Edits to a minibinder against a bacterial cyclophilin-like domain

A lone tryptophan, set in a strand near several tyrosines, marked the binding site on the target, a bacterial cyclophilin-like domain-containing protein. The binder was a helical miniprotein of 77 residues. All structures and binding outcomes described here were computed predictions, and none was measured.

Target sequence, possibly a single domain of the protein: METNSIRLTVKGGKTFTATLSDNSSAEALKELLSKGDVTVEMEDYGNMEKVGPLPTALPRNDRQTSTGPGDIILYQGKYLVIYYSTNSWNFTRIGKIDNADAAQLKSALGRGDVTVTLSSGR

Starting binder sequence: DDLFNAENWDLATALEVLKELRKMPPFRVEFAAESLANGDYSDEIIDEVRQLSESEKKSLVLMYRASLVIKEYEESQ

A model of the two together, with the target as the first chain:
Amino acid sequence: METNSIRLTVKGGKTFTATLSDNSSAEALKELLSKGDVTVEMEDYGNMEKVGPLPTALPRNDRQTSTGPGDIILYQGKYLVIYYSTNSWNFTRIGKIDNADAAQLKSALGRGDVTVTLSSGR
Amino acid sequence: DDLFNAENWDLATALEVLKELRKMPPFRVEFAAESLANGDYSDEIIDEVRQLSESEKKSLVLMYRASLVIKEYEESQ
């Protein structure tokens, strides 16, 4: 089985695909999405990341991780994090947005709050 | 970290502090501040705090103070 993908749709904007990591956290997200789309109300932090809560906690696979544009992270088992710049911390990897650089992500996600809908890949 | 000074802030001061911070540090700082203000002193939260940069620790202290003032005000209503 190849790595599964999901879709991320920015409200009023573009849809991206993302390739999921091979871990139990990403599998749990995939299962959650099999039950329906998940909409996350995200806020901007540190000029580097968008953060919002998932409706349920997922399994944690935390390790010291360096992130870059497009990385999708689970923080504290509950917060979805999308990176458009760099960071380093104890994180769980969920996946990475396909075929998008930092400028494309920053433009698509916007300067402030953003609403992102996650859905199953097809 | 000066918890006694937080007891002297009024609500307006606490709200102004939060307004000035404006989510400028990484989310981990806000998460830690809110966790501490809600009484979560678990080893995990303490470990996160210890790993913050000096600048992030200063932001944490201000956010924590503001959160306590707001929480105390809400409890007094």

The binder's second helix presented F27, R28, E30 and F31 to an aromatic surface formed by target Y45, Y75, Y79 and the tryptophan, W89. Its first helix reached target E43, and its third ran past target R60 and W89. Every edit below refers to a binder position. Each variant was made from, and compared with, the current lead, meaning the best design up to that point.

F31Y added a hydroxyl to a second-helix ring that rested against target Y75, Q76 and Y79. Predicted affinity decreased. The tyrosine kept the same neighbors, while binder K23 lost its contacts with target E43 and Y45, and binder R22 moved onto Y45 and G46. The hydroxyl found no hydrogen-bond partner, so burying it may have been costly.

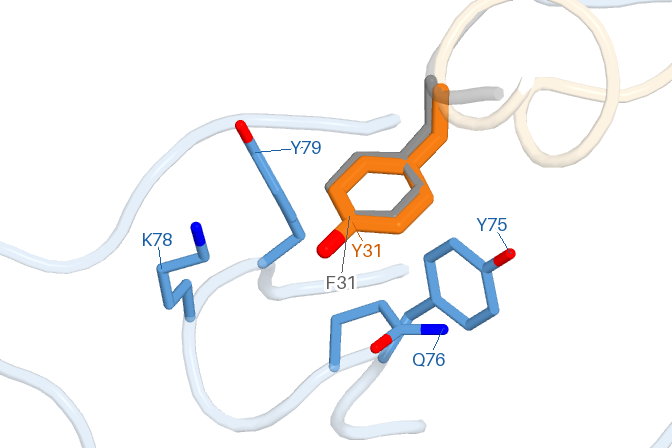
F31Y beside target Y75, Q76 and Y79, with the old side chain in gray, the new one in orange and target residues in blue. Throughout, dashed lines are the polar contacts of just the one model drawn; the text follows the consensus of the predictions, so the two can differ.

R28E reversed the charge of a second-helix arginine that lay against target Y75 and W89 and hydrogen-bonded to N87. The variant ranked lower. Glutamate retained those partners and added contact with target F91 and a hydrogen bond to Y83, but it sat close to target E49. Repulsion between the two acids may have outweighed the gains.

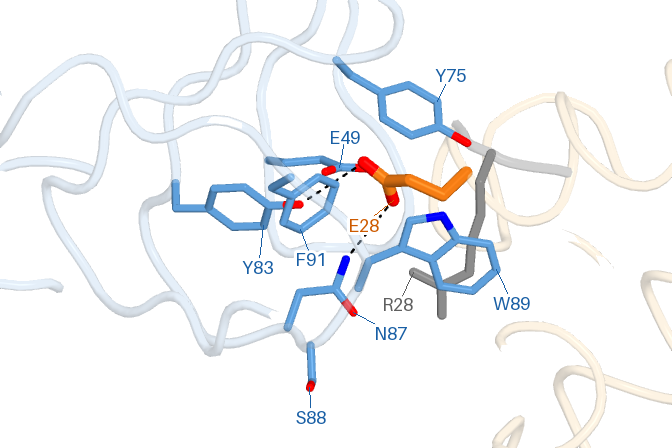
R28E among target E49, Y75, Y83, N87, W89 and F91.

R28L offered the same target residues, Y75, W89 and N87, a shorter and purely hydrophobic side chain. This was predicted to impair binding severely, and the binder could not be placed reliably. Hydrophobicity alone apparently did not replace the arginine's reach and polar tip.

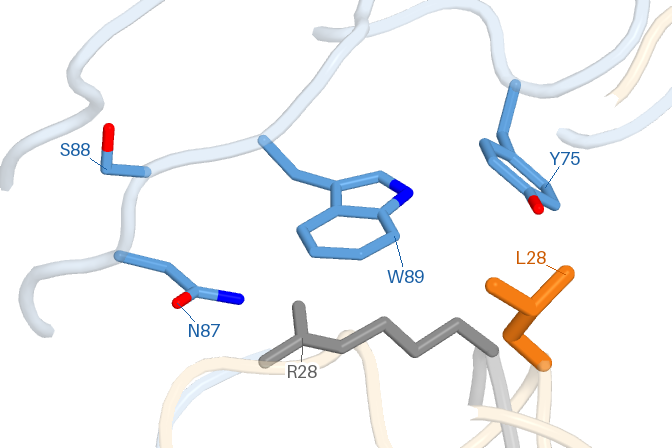
R28L with target Y75, N87, S88 and W89.

In the first helix, K23L replaced a lysine that formed a salt bridge with target E43, leaned on Y45 and shared a backbone hydrogen bond with G46. The edit was expected to hurt. Leucine only grazed target G46 and N47, and binder R22 took over at Y45 and G46. Nothing replaced the salt bridge, which plausibly accounted for the loss.

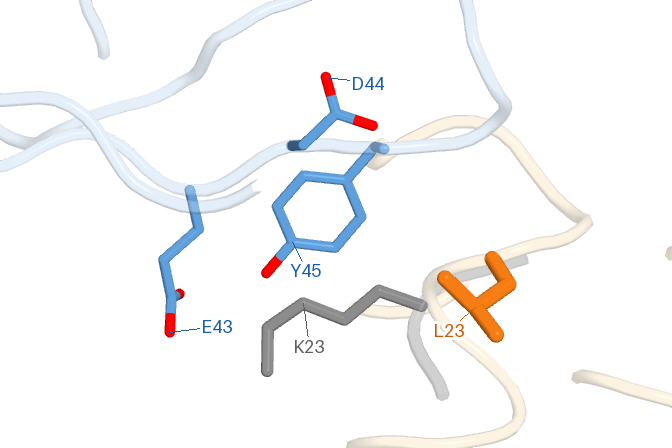
K23L near target E43, D44 and Y45.

E44P put proline in the third helix, where glutamate had paired with target R60 while lying near the like-charged D62. Predicted affinity decreased sharply, and no dependable model of the complex emerged. Proline carries no charge and lacks a backbone amide hydrogen, so it may have disturbed the helix as well as removing the salt bridge.

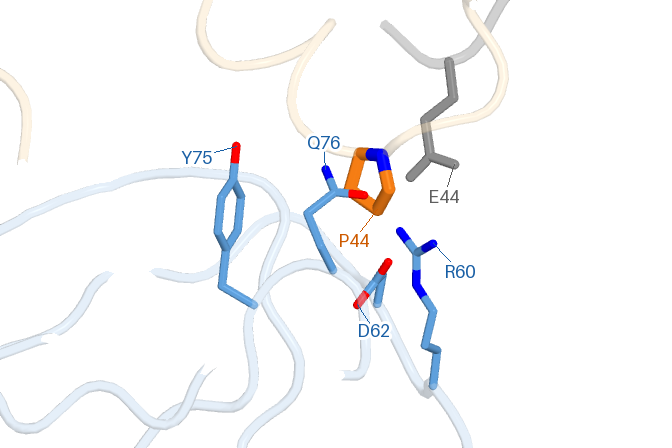
E44P laid onto the earlier design's pose, with target R60, D62, Y75 and Q76.

R28Y exchanged the arginine facing target Y75, W89 and N87 for tyrosine. It was predicted to improve binding, and this variant became the current lead. The tyrosine preserved the contacts with Y75 and W89 and the hydrogen bond to N87, and it also reached target F91. Elsewhere, binder E44 gained a hydrogen bond to target Q76. A large ring with a neutral polar tip probably suited this aromatic patch without bringing negative charge near target E49.

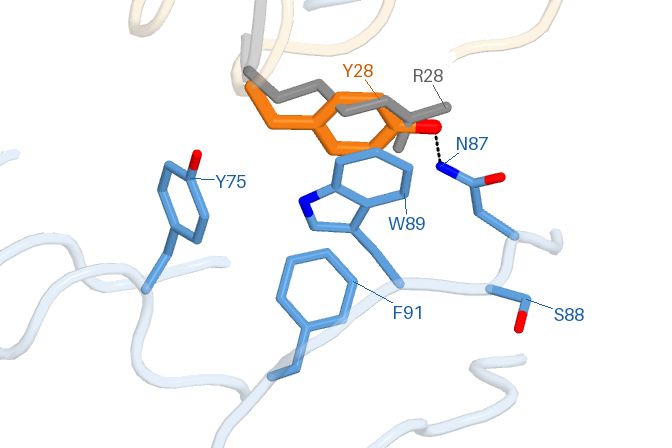
R28Y among target Y75, N87, W89 and F91.

Y28N replaced that tyrosine, which spanned target Y75, W89, F91 and N87, with a small amide. The variant ranked far lower. Asparagine still touched Y75 and W89 but lost F91 and the bond to N87, suggesting that it was too short. Binder R22 also displaced K23 at target E43 and Y45.

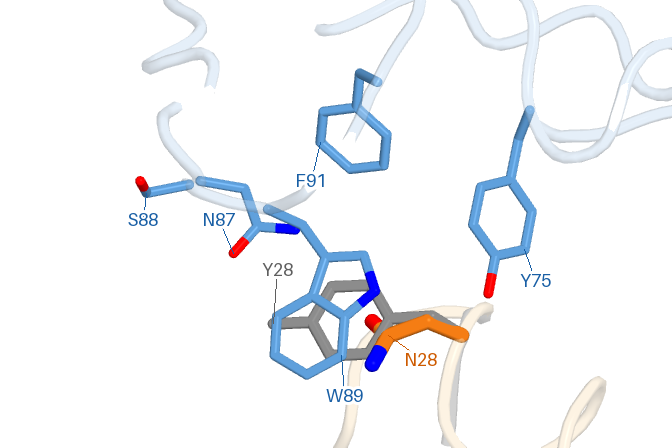
Y28N with target Y75, N87, W89 and F91.

Y28S kept a hydroxyl but removed the ring that met target Y75, W89 and F91 and carried it toward N87. The edit was predicted to destabilize the complex greatly, leaving the binding geometry uncertain. A hydroxyl so close to the backbone could presumably neither fill the space nor reach the same partner.

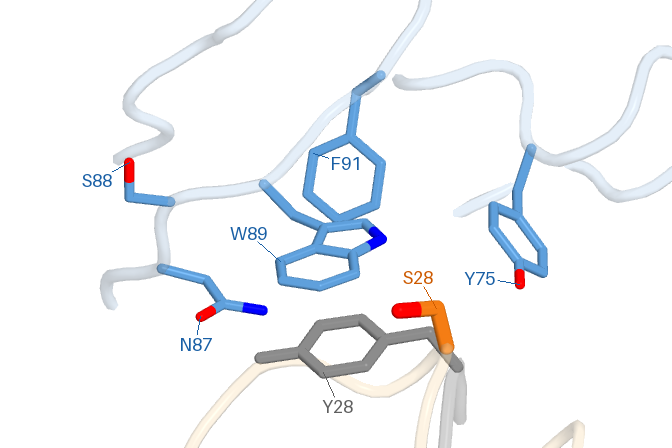
Y28S beside target Y75, N87, W89 and F91.

E30D shortened a second-helix glutamate that lay along target Y45 and hydrogen-bonded to it. A large decrease in predicted affinity followed, with no trustworthy placement of the binder. Since the charge was unchanged, the length needed to engage Y45 may have mattered, as may aspartate's weaker tendency to form helices.

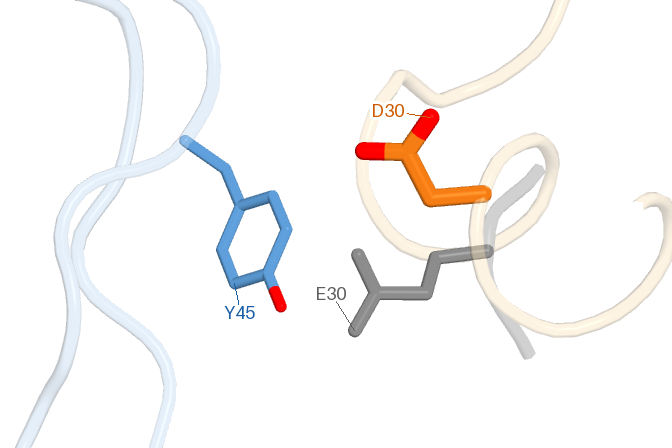
E30D next to target Y45.

E48V removed a third-helix carboxylate that hydrogen-bonded to target Y75, Q76 and W89, from a side chain nestled against both rings. This was predicted to impair binding. Valine retained only a nonpolar contact with W89, so the lost hydrogen bonds were a likely cause. Tyrosine and tryptophan have hydrogen-bond donors at their edges that a hydrocarbon cannot satisfy.

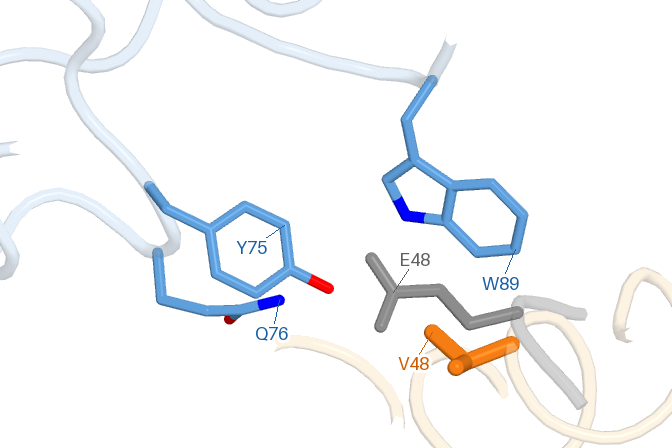
E48V with target Y75, Q76 and W89.

K23L was then made in the Y28 background, where the lysine formed salt bridges with both target E43 and D113, besides contacting Y45 and G46. Here it was expected to hurt badly, and the modelled arrangement was unreliable. The additional pairing with D113 may have made the positive charge more costly to lose than in the starting design.

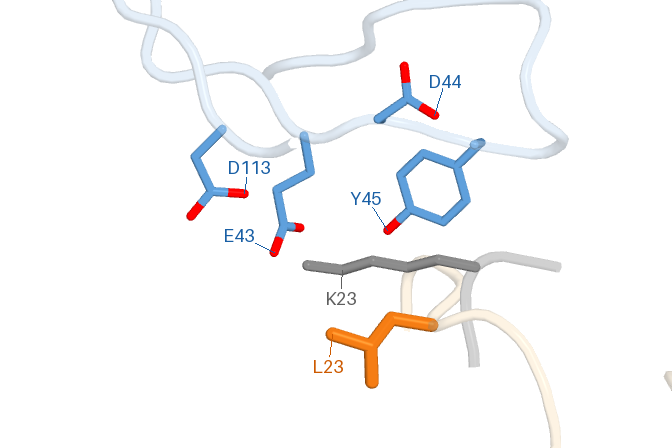
K23L laid onto the earlier design's pose, with target E43, Y45 and D113.

F27M substituted a flexible chain for a second-helix ring that sat among target Y45, V51, Y75 and Y79, with a backbone hydrogen bond to E49. The variant ranked far below the current lead. Methionine kept all these partners, although binder E48 lost its hydrogen bond to target W89 and binder P25 gained a backbone bond to target G46. These small shifts did not readily explain so large a drop.

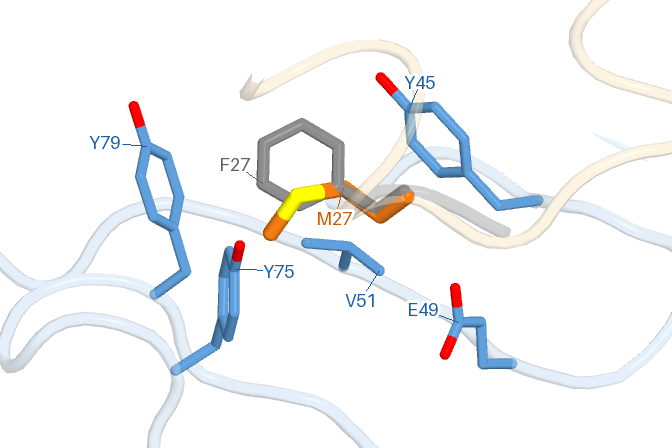
F27M among target Y45, E49, V51, Y75 and Y79.

E48D trimmed one methylene from the glutamate bonded to target Y75, Q76 and W89. Predicted affinity decreased steeply, and the new contacts could not be established. The penalty exceeded that of valine, perhaps because a carboxylate falling short of its partners is harder to accommodate beside aromatic rings than a small nonpolar group.

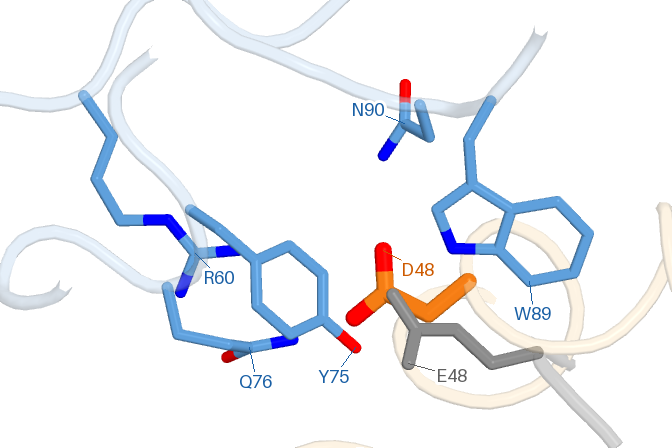
E48D laid onto the earlier design's pose, with target R60, Y75, Q76 and W89.

K23S placed a small polar residue where lysine had engaged target E43, D113, Y45 and G46. It was predicted to destabilize the complex severely, and no well-defined bound arrangement resulted. Together with the leucine variants, this suggested that the position relied on a long, positively charged side chain.

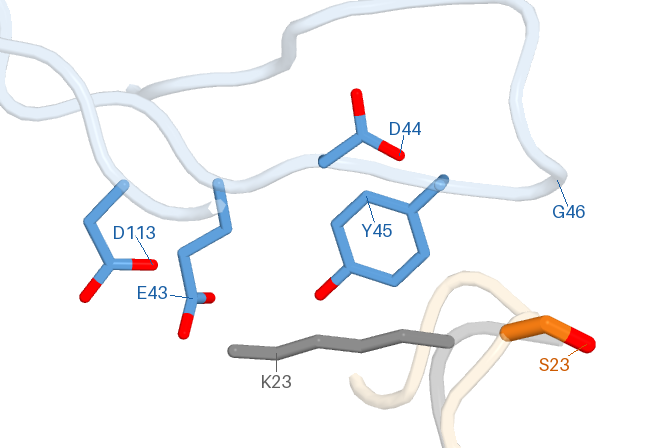
K23S laid onto the earlier design's pose, with target E43, Y45, G46 and D113.

In the loop after the third helix, L52S changed a leucine whose only target partner was W89. This variant ranked much lower, and its position on the target remained unresolved. Leucine probably provided hydrophobic cover for the tryptophan that serine could not.

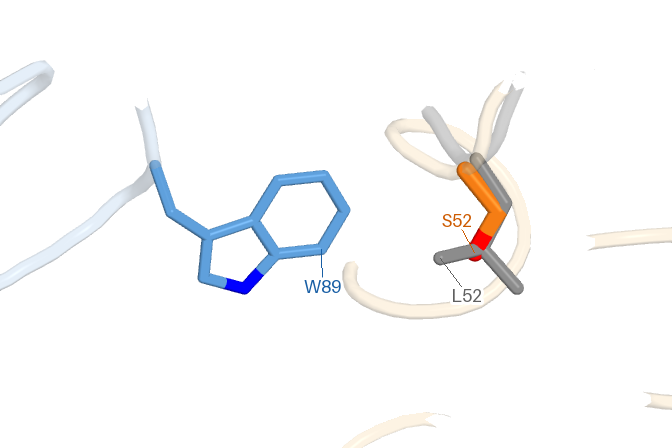
L52S laid onto the earlier design's pose, with target W89.

F31M swapped the ring adjoining target Y75, Q76 and Y79 for a thioether chain. The edit was predicted to impair binding strongly. Methionine reached both tyrosines but not Q76, and binder R22 replaced K23 at target E43 and Y45. Taken with F31Y, the result pointed to a preference for a flat ring with no polar substituent.

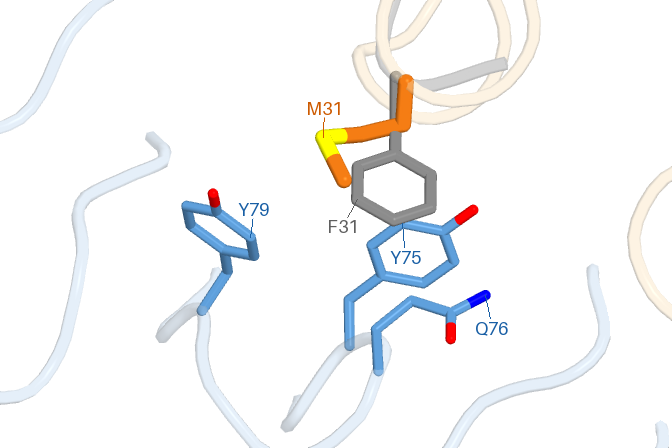
F31M beside target Y75, Q76 and Y79.

P25F altered the loop between the first two helices, where proline made only glancing contact with target Y45 and G46. Predicted affinity increased, and the variant, carrying P25F+R28Y, became the current lead. F25 formed a backbone hydrogen bond with target G46. Binder K23 released target E43 and Y45, while binder R22 took up the salt bridge with E43, settled against Y45 and bonded to the G46 backbone. The new ring had no evident target partner, so the benefit may have come from freeing the loop of proline's constraints. The switch to R22 had also occurred in lower-ranked variants and did not by itself signal a gain.

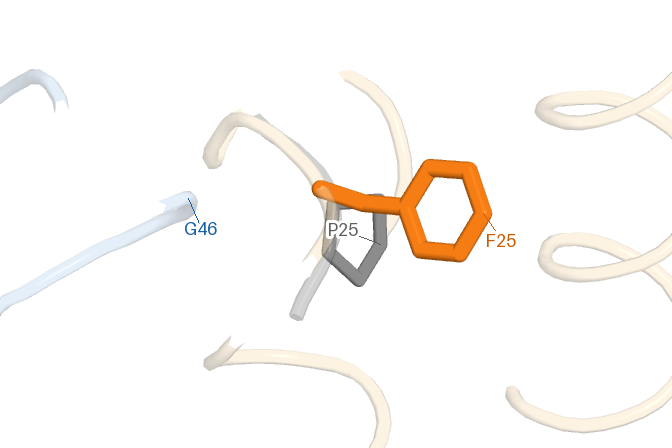
P25F next to target G46.

F27I introduced a branched aliphatic residue in place of the ring surrounded by target Y45, V51, Y75 and Y79. Predicted affinity was essentially unchanged, and the current lead was retained. Isoleucine lost Y79 but kept the other neighbors and the backbone bond to target E49, while binder E30 regained a hydrogen bond to target Y45. Aromaticity thus seemed dispensable here. Isoleucine may have filled the space more firmly than methionine, although the two were tried in different backgrounds.

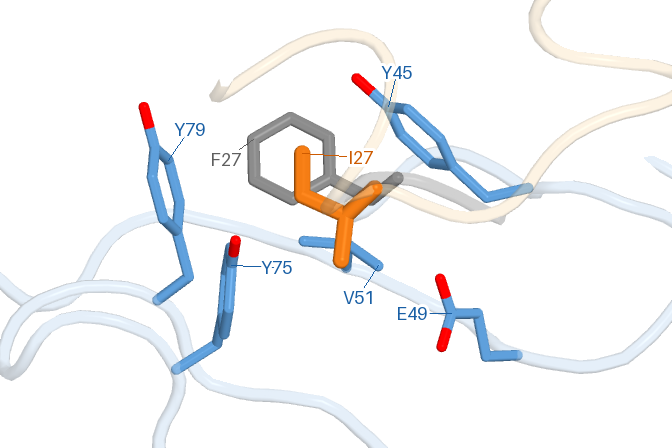
F27I among target Y45, E49, V51, Y75 and Y79.

The best design overall was P25F+R28Y. It ranked far higher than the starting design, and its interface was predicted with confidence.

Final binder sequence: DDLFNAENWDLATALEVLKELRKMFPFYVEFAAESLANGDYSDEIIDEVRQLSESEKKSLVLMYRASLVIKEYEESQ

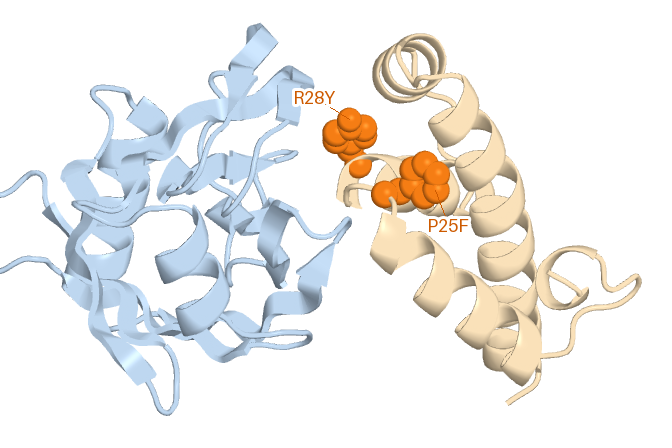
The whole final complex, with the target in pale blue, the binder in pale orange and the side chains changed by P25F+R28Y as orange spheres.

Overall, the predictions favored a binder that covered the target's aromatic surface while satisfying its polar edges. Binder position 28 did best with tyrosine, which met target Y75, W89 and F91 and bonded to N87. Position 31 favored phenylalanine, position 27 accepted phenylalanine or isoleucine, and position 52 favored leucine over serine against target W89. Full-length glutamates were preferred at position 48, bonding to target Y75, Q76 and W89, and at position 30, beside target Y45. Around this core, the favored designs paired binder E44 with target R60 and offered target E43 a long basic side chain, first K23 and finally R22. Phenylalanine was preferred to proline at position 25, where the backbone met target G46.

The predictions argued against shortening the glutamates at binder positions 30 and 48, removing the carboxylate at 48, neutralizing position 23 or placing proline at 44. They also disfavored small, aliphatic or acidic residues at 28, methionine at 27 or 31, and an added hydroxyl at 31.